# Fitting a nanobody to dihydroneopterin aldolase

A phenylalanine lies among the charged side chains of a helix in bacterial dihydroneopterin aldolase, an enzyme of folate synthesis. That helix, a second helix and the adjoining loops form the site for this nanobody. Structures and changes in binding alike come from computation, not from laboratory measurement.

Target sequence: MSQKITTLIKDHEFETIIGMLDFERTTPQKVRMNASFCSSGFIDYVSVIEFIEKFYNERKFKSVEESLEATSKALKENFKDLISLNLEILKIEILKNATVGAKIESVY

Starting nanobody: EVQLVESGGGVVQPGRSLRLSCAASGFTLSDYIMHWVRQAPGKGLEWIGNILLGGFTFYNPSLKSLVTISRDDSTNTLYLQMNSLRAEDTAIYYCARNPPGFYSTNLEYLDYWGKGTLVTVSS

Backbone model:
């Protein structure tokens, strides 16, 4: 039998400095995170959320794409049992009628 | 078998600097997120900061300008450098290990703690 459990994090919102625009460098904006992951050993999903929030707020990324690459690497380094990750970050305040962002898909 | 032993504490005058050490045995220090935590007399635990496996450090914002965490993998030793010490920095200082698969600001999730080293800043 072949079964795979994927852990889901849906619609988590937090504030961070992110983006290259002048106002983005000094004003926190709300982002929405969606993630899913598989692991060989236990990984606590609340811990993944807290790690990501702390990492974003310390790094103050200049782009969503940069943030996804750096965060994917840091998650694997600090959660060694991680097998795969989908991570999506959306800027939900920058446009009136749209939500924009990016997603990374990693297999380790 | 897992042990953490802090050292370097003592009585110091305000304004001085002090480096604390945490010697780890029974595990490889660089395989774990490691934390420094302190407890002032009559107070709860206060998180000072941590060092990630790749060497990146996070600090309590209220202490960030006063402390530096580092790690020497060749001696399996964690360090806390404290500068410009004040009377309110009097506390027992602990190093603690982060369990794999967890990451939290809730300090009770940390799986191994040292016995602590007392720092007294006497004015």
């Amino acid at each position: 039998m072949s079964q795979k459990i994927t852990t889901l994090i849906k619609d988590h919102e937090f504030e961070t400095i992110i983006g290259m625009l002048d106002f983005e460098r000094t004003t926190p904006q709300k982002v929405r995170m969606n993630a899913s992951f598989c692991s060989s050993g236990f990984i606590d999903y609340v811990s993944v959320i807290e790690f990501i929030e702390k990492f974003y707020n310390e790094r103050k990324f200049k782009s969503v794409e940069e943030s996804l690459e750096a965060t994917s690497k840091a998650l694997k380094e600090n959660f060694k049992d991680l097998i795969s990750l989908n991570l999506e970050i959306l800027k939900i305040e920058i446009l009136k009628n749209a939500t924009v962002g990016a997603k990374i898909e990693s297999v380790y | 078998e897992v042990q953490l032993v802090e050292s370097g504490g003592g009585v110091v005058q305000p304004g001085r600097s002090l480096r604390l050490s945490c010697a780890a045995s029974g595990f490889t220090l660089s395989d774990y997120i490691m934390h420094w935590v302190r407890q002032a007399p009559g107070k709860g635990l206060e998180w000072i900061g941590n060092i990630l496996l790749g060497g990146f450090t996070f600090y309590n914002p209220s202490l960030k300008s006063l402390v530096t965490i580092s790690r020497d993998d060749s001696t399996n030793t964690l360090y806390l450098q404290m500068n410009s010490l004040r009377a309110e920095d009097t506390a027992i200082y602990y190093c603690a290990r982060n369990p794999p698969g967890f990451y939290s600001t809730n300090l009770e999730y940390l799986d191994y703690w040292g016995k602590g080293t007392l720092v007294t800043v006497s004015s």

Numbering runs sequentially along each chain rather than by an antibody scheme. The phenylalanine is the target's Phe51, and the binder approaches it with its CDR2 and CDR3 loops. Each mutant is built on the working design, the best binder so far, and compared with it.

## 1. Leu53Glu

Q: What follows when Leu53Glu puts an acid in CDR2?

A: The swap is predicted to diminish binding and is dropped. Leucine rests against the target's Glu77, Asn78 and Lys80, with a backbone hydrogen bond to Asn78. The mutant cannot be placed reliably, so repulsion from Glu77 is only a possible cause.

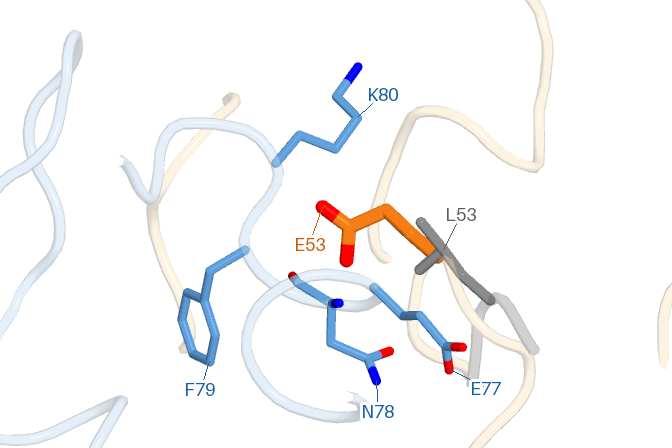
Leu53Glu, old side chain gray and new orange, with target Glu77, Asn78, Phe79 and Lys80 in blue. These views use one predicted model apiece and draw its polar contacts as dashes; the description keeps to bonds found in a majority of the models.

## 2. Thr105Lys

Q: How does Thr105Lys in CDR3 fare?

A: It is predicted to diminish binding, so threonine stays. Its backbone hydrogen-bonds to the target's Glu50. Lysine might seem a natural partner for that acid, but no dependable structure emerges to explain the loss.

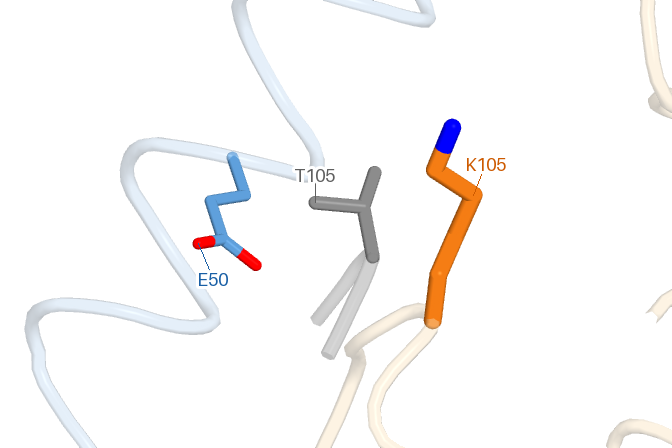
Thr105Lys beside target Glu50.

## 3. Leu53Val

Q: Leu53Val shortens a CDR2 side chain. What is the effect?

A: The swap is predicted to boost binding greatly and enters the working design. Valine keeps the contacts with target Glu77 and Asn78, including the backbone hydrogen bond, but gives up Lys80. Its compact, branched shape may seat the loop more comfortably.

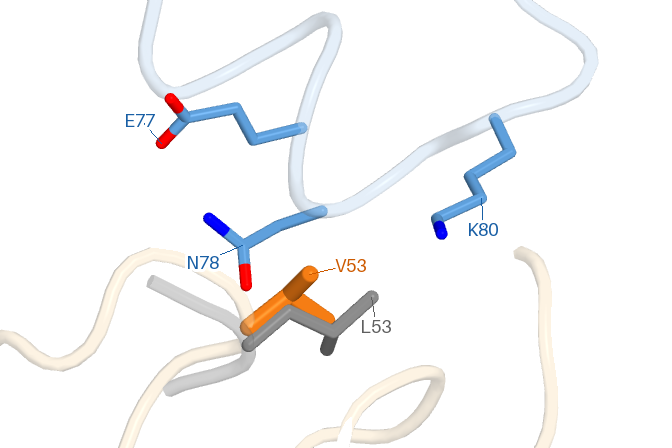
Leu53Val with target Glu77, Asn78 and Lys80.

## 4. Phe56Asp

Q: What comes of trading a CDR2 ring for an acid in Phe56Asp?

A: A boost in binding is predicted, and Asp56 is kept. Packing against target Glu58 and Arg59 gives way to a salt bridge with Arg59. That pairing seems to outweigh two losses: binder Asp31's salt bridge to target Lys80, and binder Leu52's contact with target Asn78.

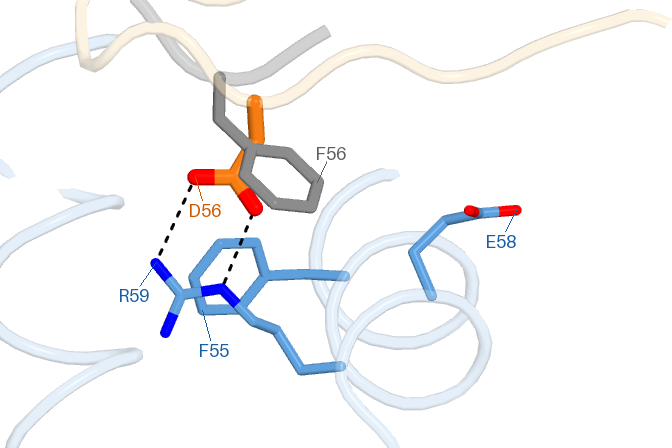
Phe56Asp with target Phe55, Glu58 and Arg59.

## 5. Asp56Trp/Phe102Gln

Q: How does Asp56Trp/Phe102Gln, spanning CDR2 and CDR3, compare?

A: The pair is predicted to diminish binding and is set aside. Tryptophan lies against target Phe55 and Arg59 but forfeits the salt bridge. Glutamine only grazes target Phe42 and Asp44, where phenylalanine packs. Either loss could be responsible.

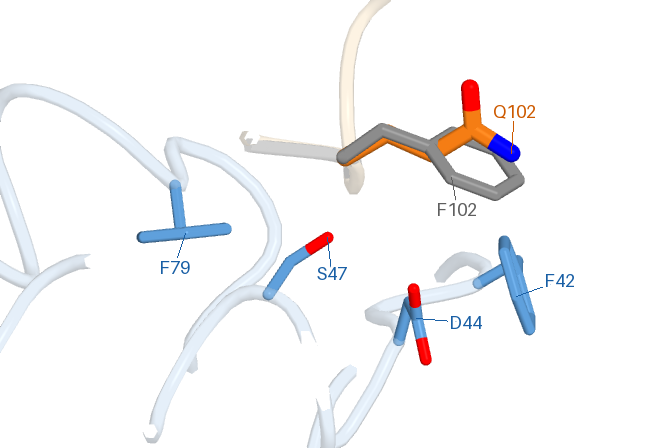
Phe102Gln with target Phe42, Asp44, Ser47 and Phe79.

## 6. Asp31Tyr/Ile33Leu

Q: What does Asp31Tyr/Ile33Leu do in CDR1?

A: It is predicted to diminish binding sharply, and neither swap is kept. In the working design, Asp31 hardly reaches target Lys80, while Ile33 leans on target Asn78. The mutant's placement is uncertain, and the two effects cannot be separated.

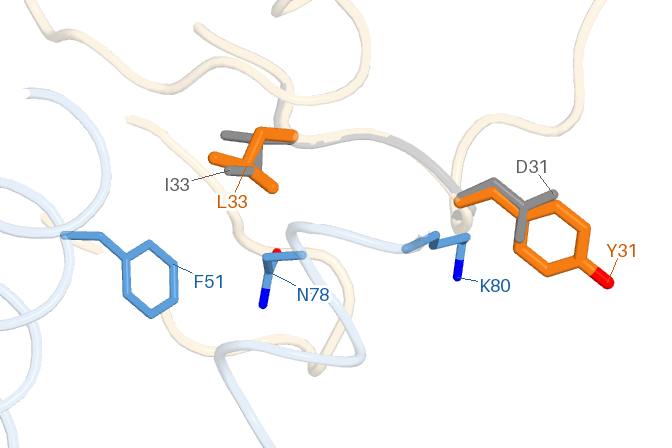
Asp31Tyr/Ile33Leu, laid onto the earlier design's pose, with target Phe51, Asn78 and Lys80.

## 7. Phe102Tyr

Q: Phe102Tyr adds a hydroxyl in CDR3. How does binding respond?

A: Predicted binding holds about level, so the working design stands. Both rings sit against target Phe42 and Asp44, and the hydroxyl finds no evident partner.

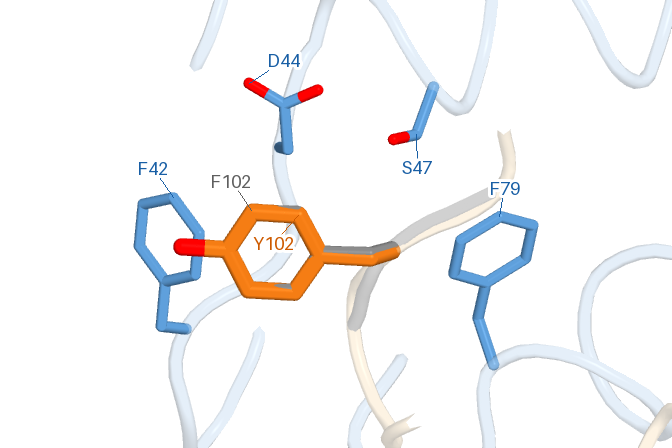
Phe102Tyr with target Phe42, Asp44, Ser47 and Phe79.

## 8. Val53Trp/Tyr103Lys

Q: What happens when Val53Trp/Tyr103Lys adds bulk to CDR2 and charge to CDR3?

A: Binding is predicted to diminish greatly, and both swaps are discarded. Val53 normally fits against target Glu77 and Asn78, and Tyr103 against target Ser47, Glu50, Phe51 and Lys54. Crowding by tryptophan or loss of the tyrosine ring could matter, but the modelled complex is too uncertain to tell.

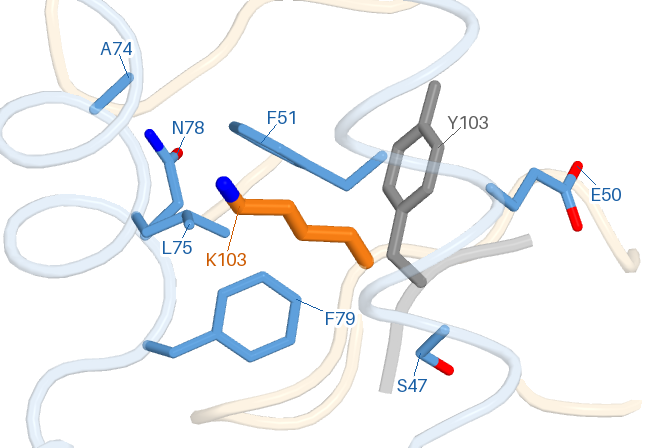
Tyr103Lys, laid onto the earlier design's pose, with target residues including Ser47, Glu50, Phe51 and Phe79.

## 9. Tyr103Phe

Q: Tyr103Phe removes a CDR3 hydroxyl. What results?

A: Little change in binding is predicted, and tyrosine remains. Phenylalanine preserves the packing on target Ser47, Glu50, Phe51 and Lys54, plus the backbone hydrogen bond to Ser47. The hydroxyl therefore looks dispensable.

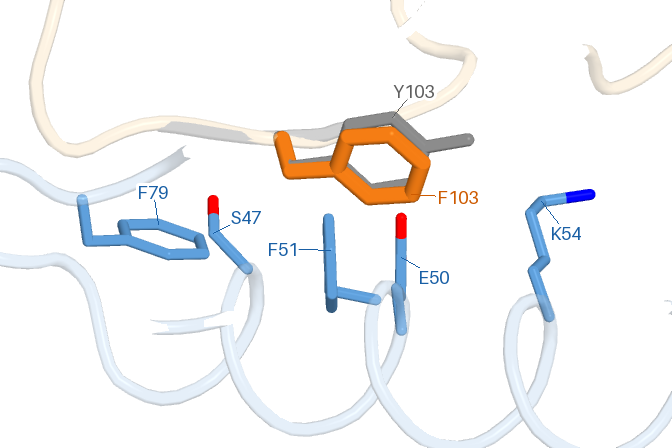
Tyr103Phe with target Ser47, Glu50, Phe51, Lys54 and Phe79.

## 10. Phe102Leu

Q: How does CDR3 take to an aliphatic side chain in Phe102Leu?

A: Predicted binding is about the same, and the swap is not adopted. Leucine still meets target Asp44 but loses Phe42, suggesting that ring-to-ring contact is not essential here.

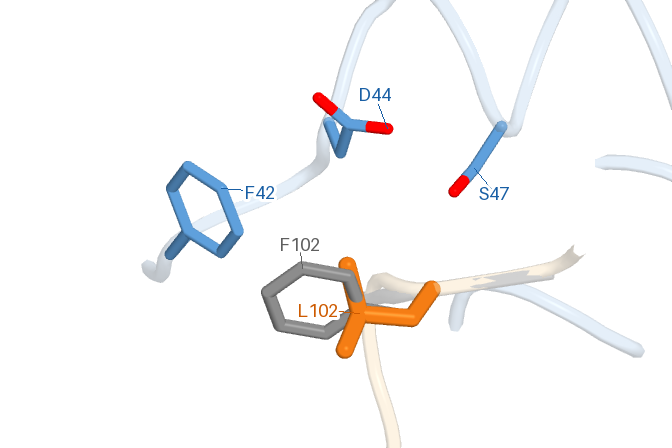
Phe102Leu with target Phe42, Asp44 and Ser47.

## 11. Ser104Tyr

Q: What is the effect of enlarging a CDR3 residue with Ser104Tyr?

A: It is predicted to diminish binding steeply, so serine stays. Serine's hydrogen bond to target Glu50 is exchanged for one to Asp44, with packing on Val46 and Glu50. Meanwhile, binder Leu52 loses target Phe55, hinting that the added bulk shifts the nanobody.

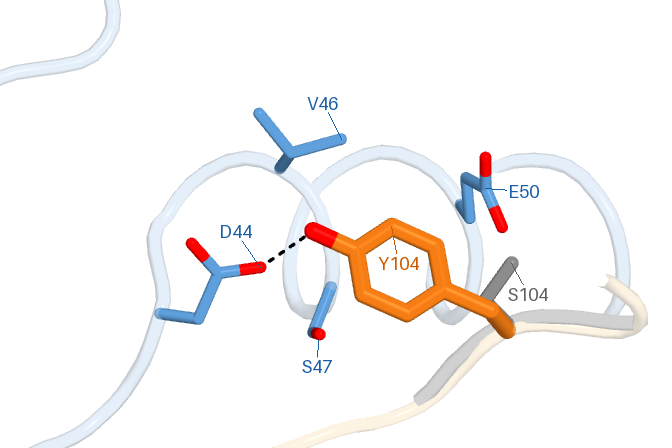
Ser104Tyr with target Asp44, Val46, Ser47 and Glu50.

## 12. Leu52Ile/Phe102Tyr

Q: What does Leu52Ile/Phe102Tyr, in CDR2 and CDR3, bring?

A: The pair is predicted to boost binding, and both swaps carry forward. Isoleucine retains target Phe51 and Phe55 and adds Asn78, while binder Ile33 gains contact with target Phe51. Tyr102 keeps target Phe42 and Asp44. Since Phe102Tyr alone makes little difference, isoleucine's altered branching probably supplies the gain.

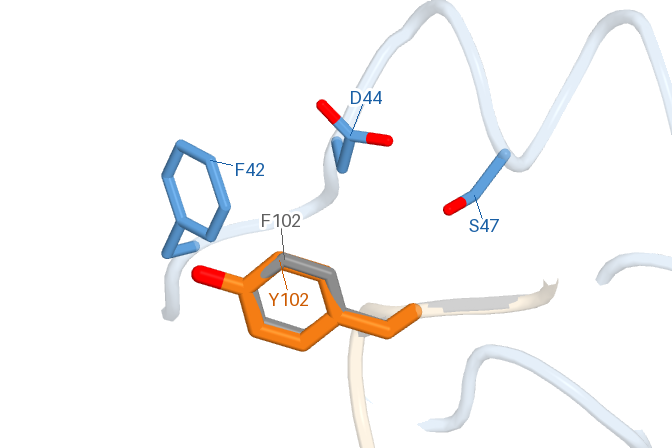
Phe102Tyr with target Phe42, Asp44 and Ser47.

## 13. Thr57Arg

Q: Thr57Arg adds a positive charge to CDR2. What follows?

A: Binding is predicted to stay much the same, and threonine is retained. Either residue merely brushes target Glu58, and arginine forms no salt bridge with it.

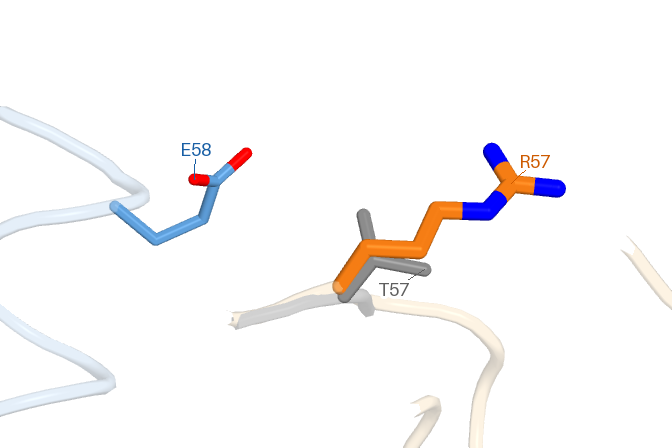
Thr57Arg beside target Glu58.

## 14. Tyr102Phe/Tyr103Gln

Q: How do the adjacent CDR3 swaps Tyr102Phe/Tyr103Gln fare?

A: They are predicted to diminish binding severely and are dropped. The tyrosines cover target Phe42, Asp44, Ser47, Glu50 and Phe51, whereas the mutant finds no convincing position. Because phenylalanine and tyrosine perform alike at binder position 102 in mutant 7, losing the ring at 103 is the likelier cause.

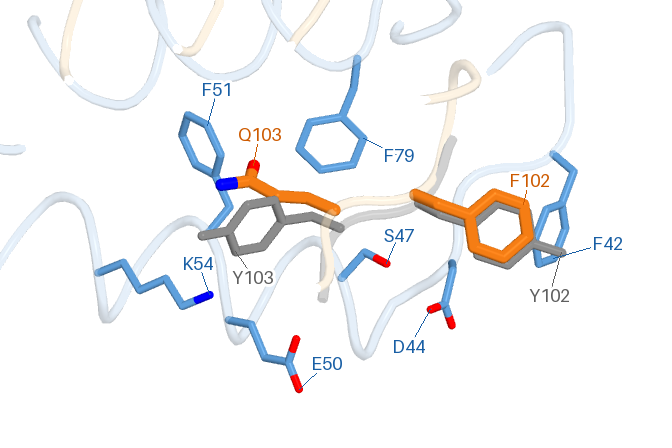
Tyr102Phe/Tyr103Gln with target residues including Phe42, Asp44, Ser47, Glu50 and Phe51.

## 15. Leu at 52, Gly at 102: Ile52Leu/Tyr102Gly

Q: Ile52Leu/Tyr102Gly restores a CDR2 leucine and removes a CDR3 side chain. What happens?

A: This mutant is predicted to diminish binding greatly and is not kept. Leucine loses target Phe55, and glycine leaves target Phe42 and Asp44 to skim Asn78 and Phe79. Binder Gly101 and Thr105 lose their backbone hydrogen bonds to target Asp44 and Glu50, and binder Ile33 loses target Phe51. New contacts from binder Asp31 and Tyr103 to target Lys80 and Phe79, respectively, suggest a shifted interface, perhaps because glycine loosens CDR3.

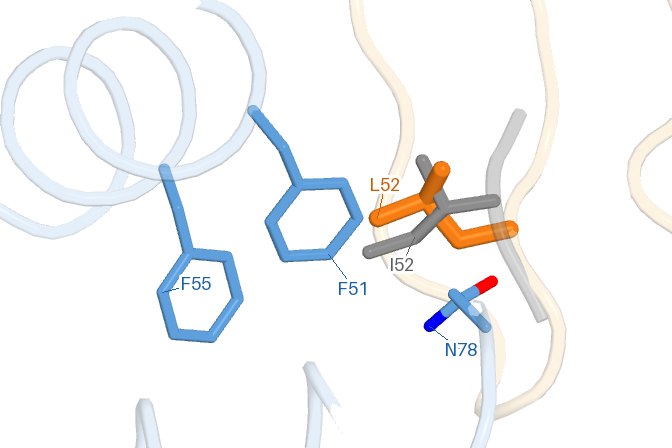
Ile52Leu with target Phe51, Phe55 and Asn78.

## 16. Gly54Tyr

Q: What comes of adding a ring to CDR2 with Gly54Tyr?

A: Predicted binding diminishes sharply, so glycine stays. Glycine scarcely meets target Glu77, while tyrosine reaches Phe55, Lys73, Ala74 and Glu77. Binder Lys64 also escapes the like charge of target Lys60, but binder Ile33 loses target Phe51. Despite the added contacts, the turn may need glycine's small size or flexibility.

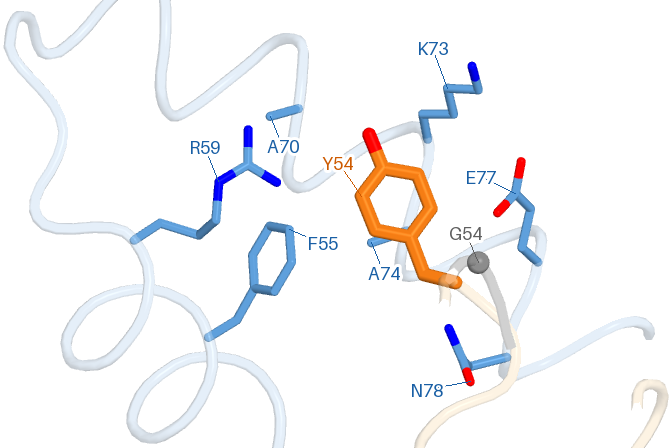
Gly54Tyr with target residues including Phe55, Lys73, Ala74 and Glu77.

## 17. Phe58Tyr

Q: How does a hydroxyl added to CDR2 by Phe58Tyr affect binding?

A: The swap is predicted to diminish it drastically and is discarded. Phenylalanine nestles among target Phe51, Lys54, Phe55 and Glu58. There may be no room or partner for a hydroxyl, though the mutant yields no trustworthy structure to confirm this.

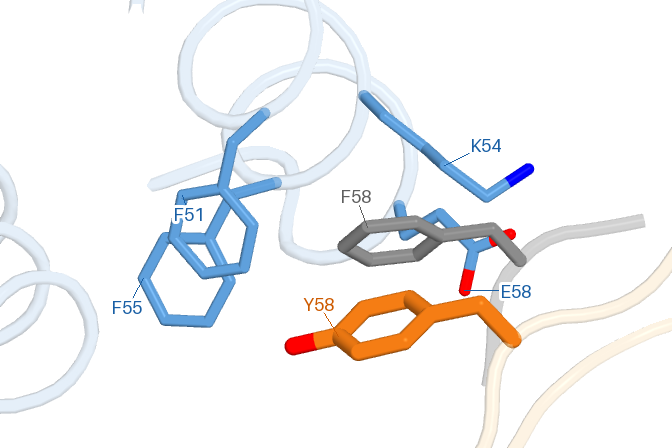
Phe58Tyr with target Phe51, Lys54, Phe55 and Glu58.

## 18. Phe58Leu

Q: What about Phe58Leu at the same position?

A: It too is predicted to diminish binding greatly, so phenylalanine remains. Leucine keeps target Lys54 and Glu58 but misses Phe51 and Phe55, apparently lacking the ring's reach. Binder Ile33 also loses target Phe51, and binder Thr105 its backbone bond to target Glu50.

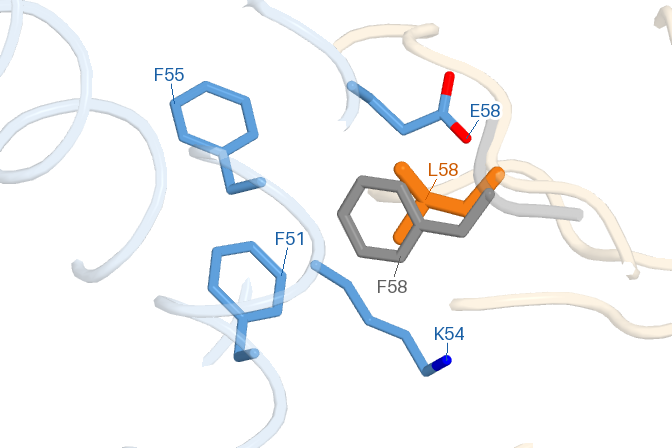
Phe58Leu with target Phe51, Lys54, Phe55 and Glu58.

## 19. Val53Leu/Tyr102Arg

Q: How does Val53Leu/Tyr102Arg, in CDR2 and CDR3, compare?

A: The pair is predicted to diminish binding steeply and is left behind. Leucine matches valine's contacts with target Glu77 and Asn78, arginine keeps target Phe42 but loses Asp44, and binder Ile33 parts from target Phe51. Mutant 3 suggests that returning to leucine is costly, but arginine may contribute.

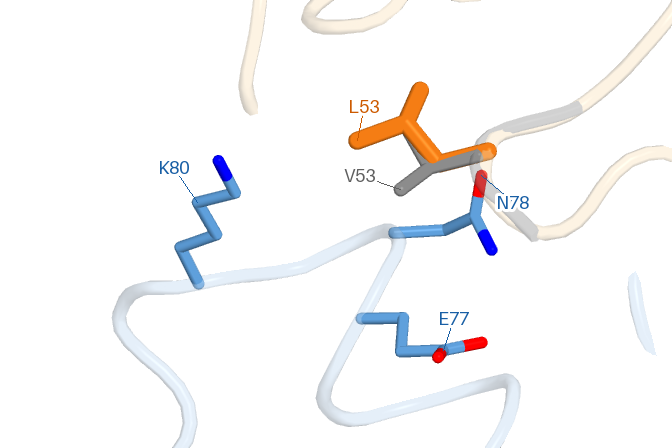
Val53Leu with target Glu77, Asn78 and Lys80.

## What this target wants from a binder

The best design overall carries Leu52Ile/Leu53Val/Phe56Asp/Phe102Tyr. It is predicted to bind far better than the starting nanobody, with a confidently modelled interface.

Final nanobody: EVQLVESGGGVVQPGRSLRLSCAASGFTLSDYIMHWVRQAPGKGLEWIGNIIVGGDTFYNPSLKSLVTISRDDSTNTLYLQMNSLRAEDTAIYYCARNPPGYYSTNLEYLDYWGKGTLVTVSS

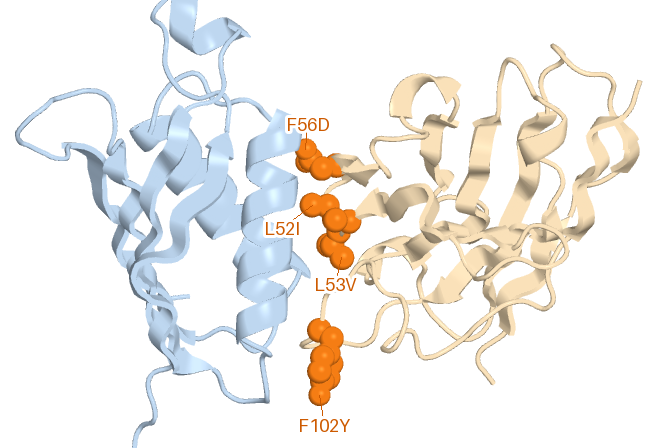
The final complex, target pale blue and binder pale orange, with side chains that differ from the start as orange spheres.

The predictions favor closely fitted hydrophobic side chains around the target's Phe51, Phe55 and Asn78, supplied by the binder's Ile33, Ile52, Val53 and Phe58. Beside that patch, they favor complementary charges, with binder Asp56 facing target Arg59. In the framework, which no swap tests, binder Lys64 pairs with target Glu58 and binder Trp47 rests on target Lys54.

In CDR3, the predictions favor an aromatic ring at 103, either tyrosine or phenylalanine, while 102 accepts phenylalanine, tyrosine or leucine. Backbone hydrogen bonds from binder Gly101, Tyr103 and Thr105 tie this loop to target Asp44, Ser47 and Glu50.

On the binder, the predictions argue against glutamate at 53, lysine at 105, tyrosine at the small positions 54 and 104, and even tyrosine or leucine at 58. Glutamine, glycine and arginine at 102 are suspect, though each appears only alongside another swap. Overall, they favor refining the fit over adding bulk to gain contacts.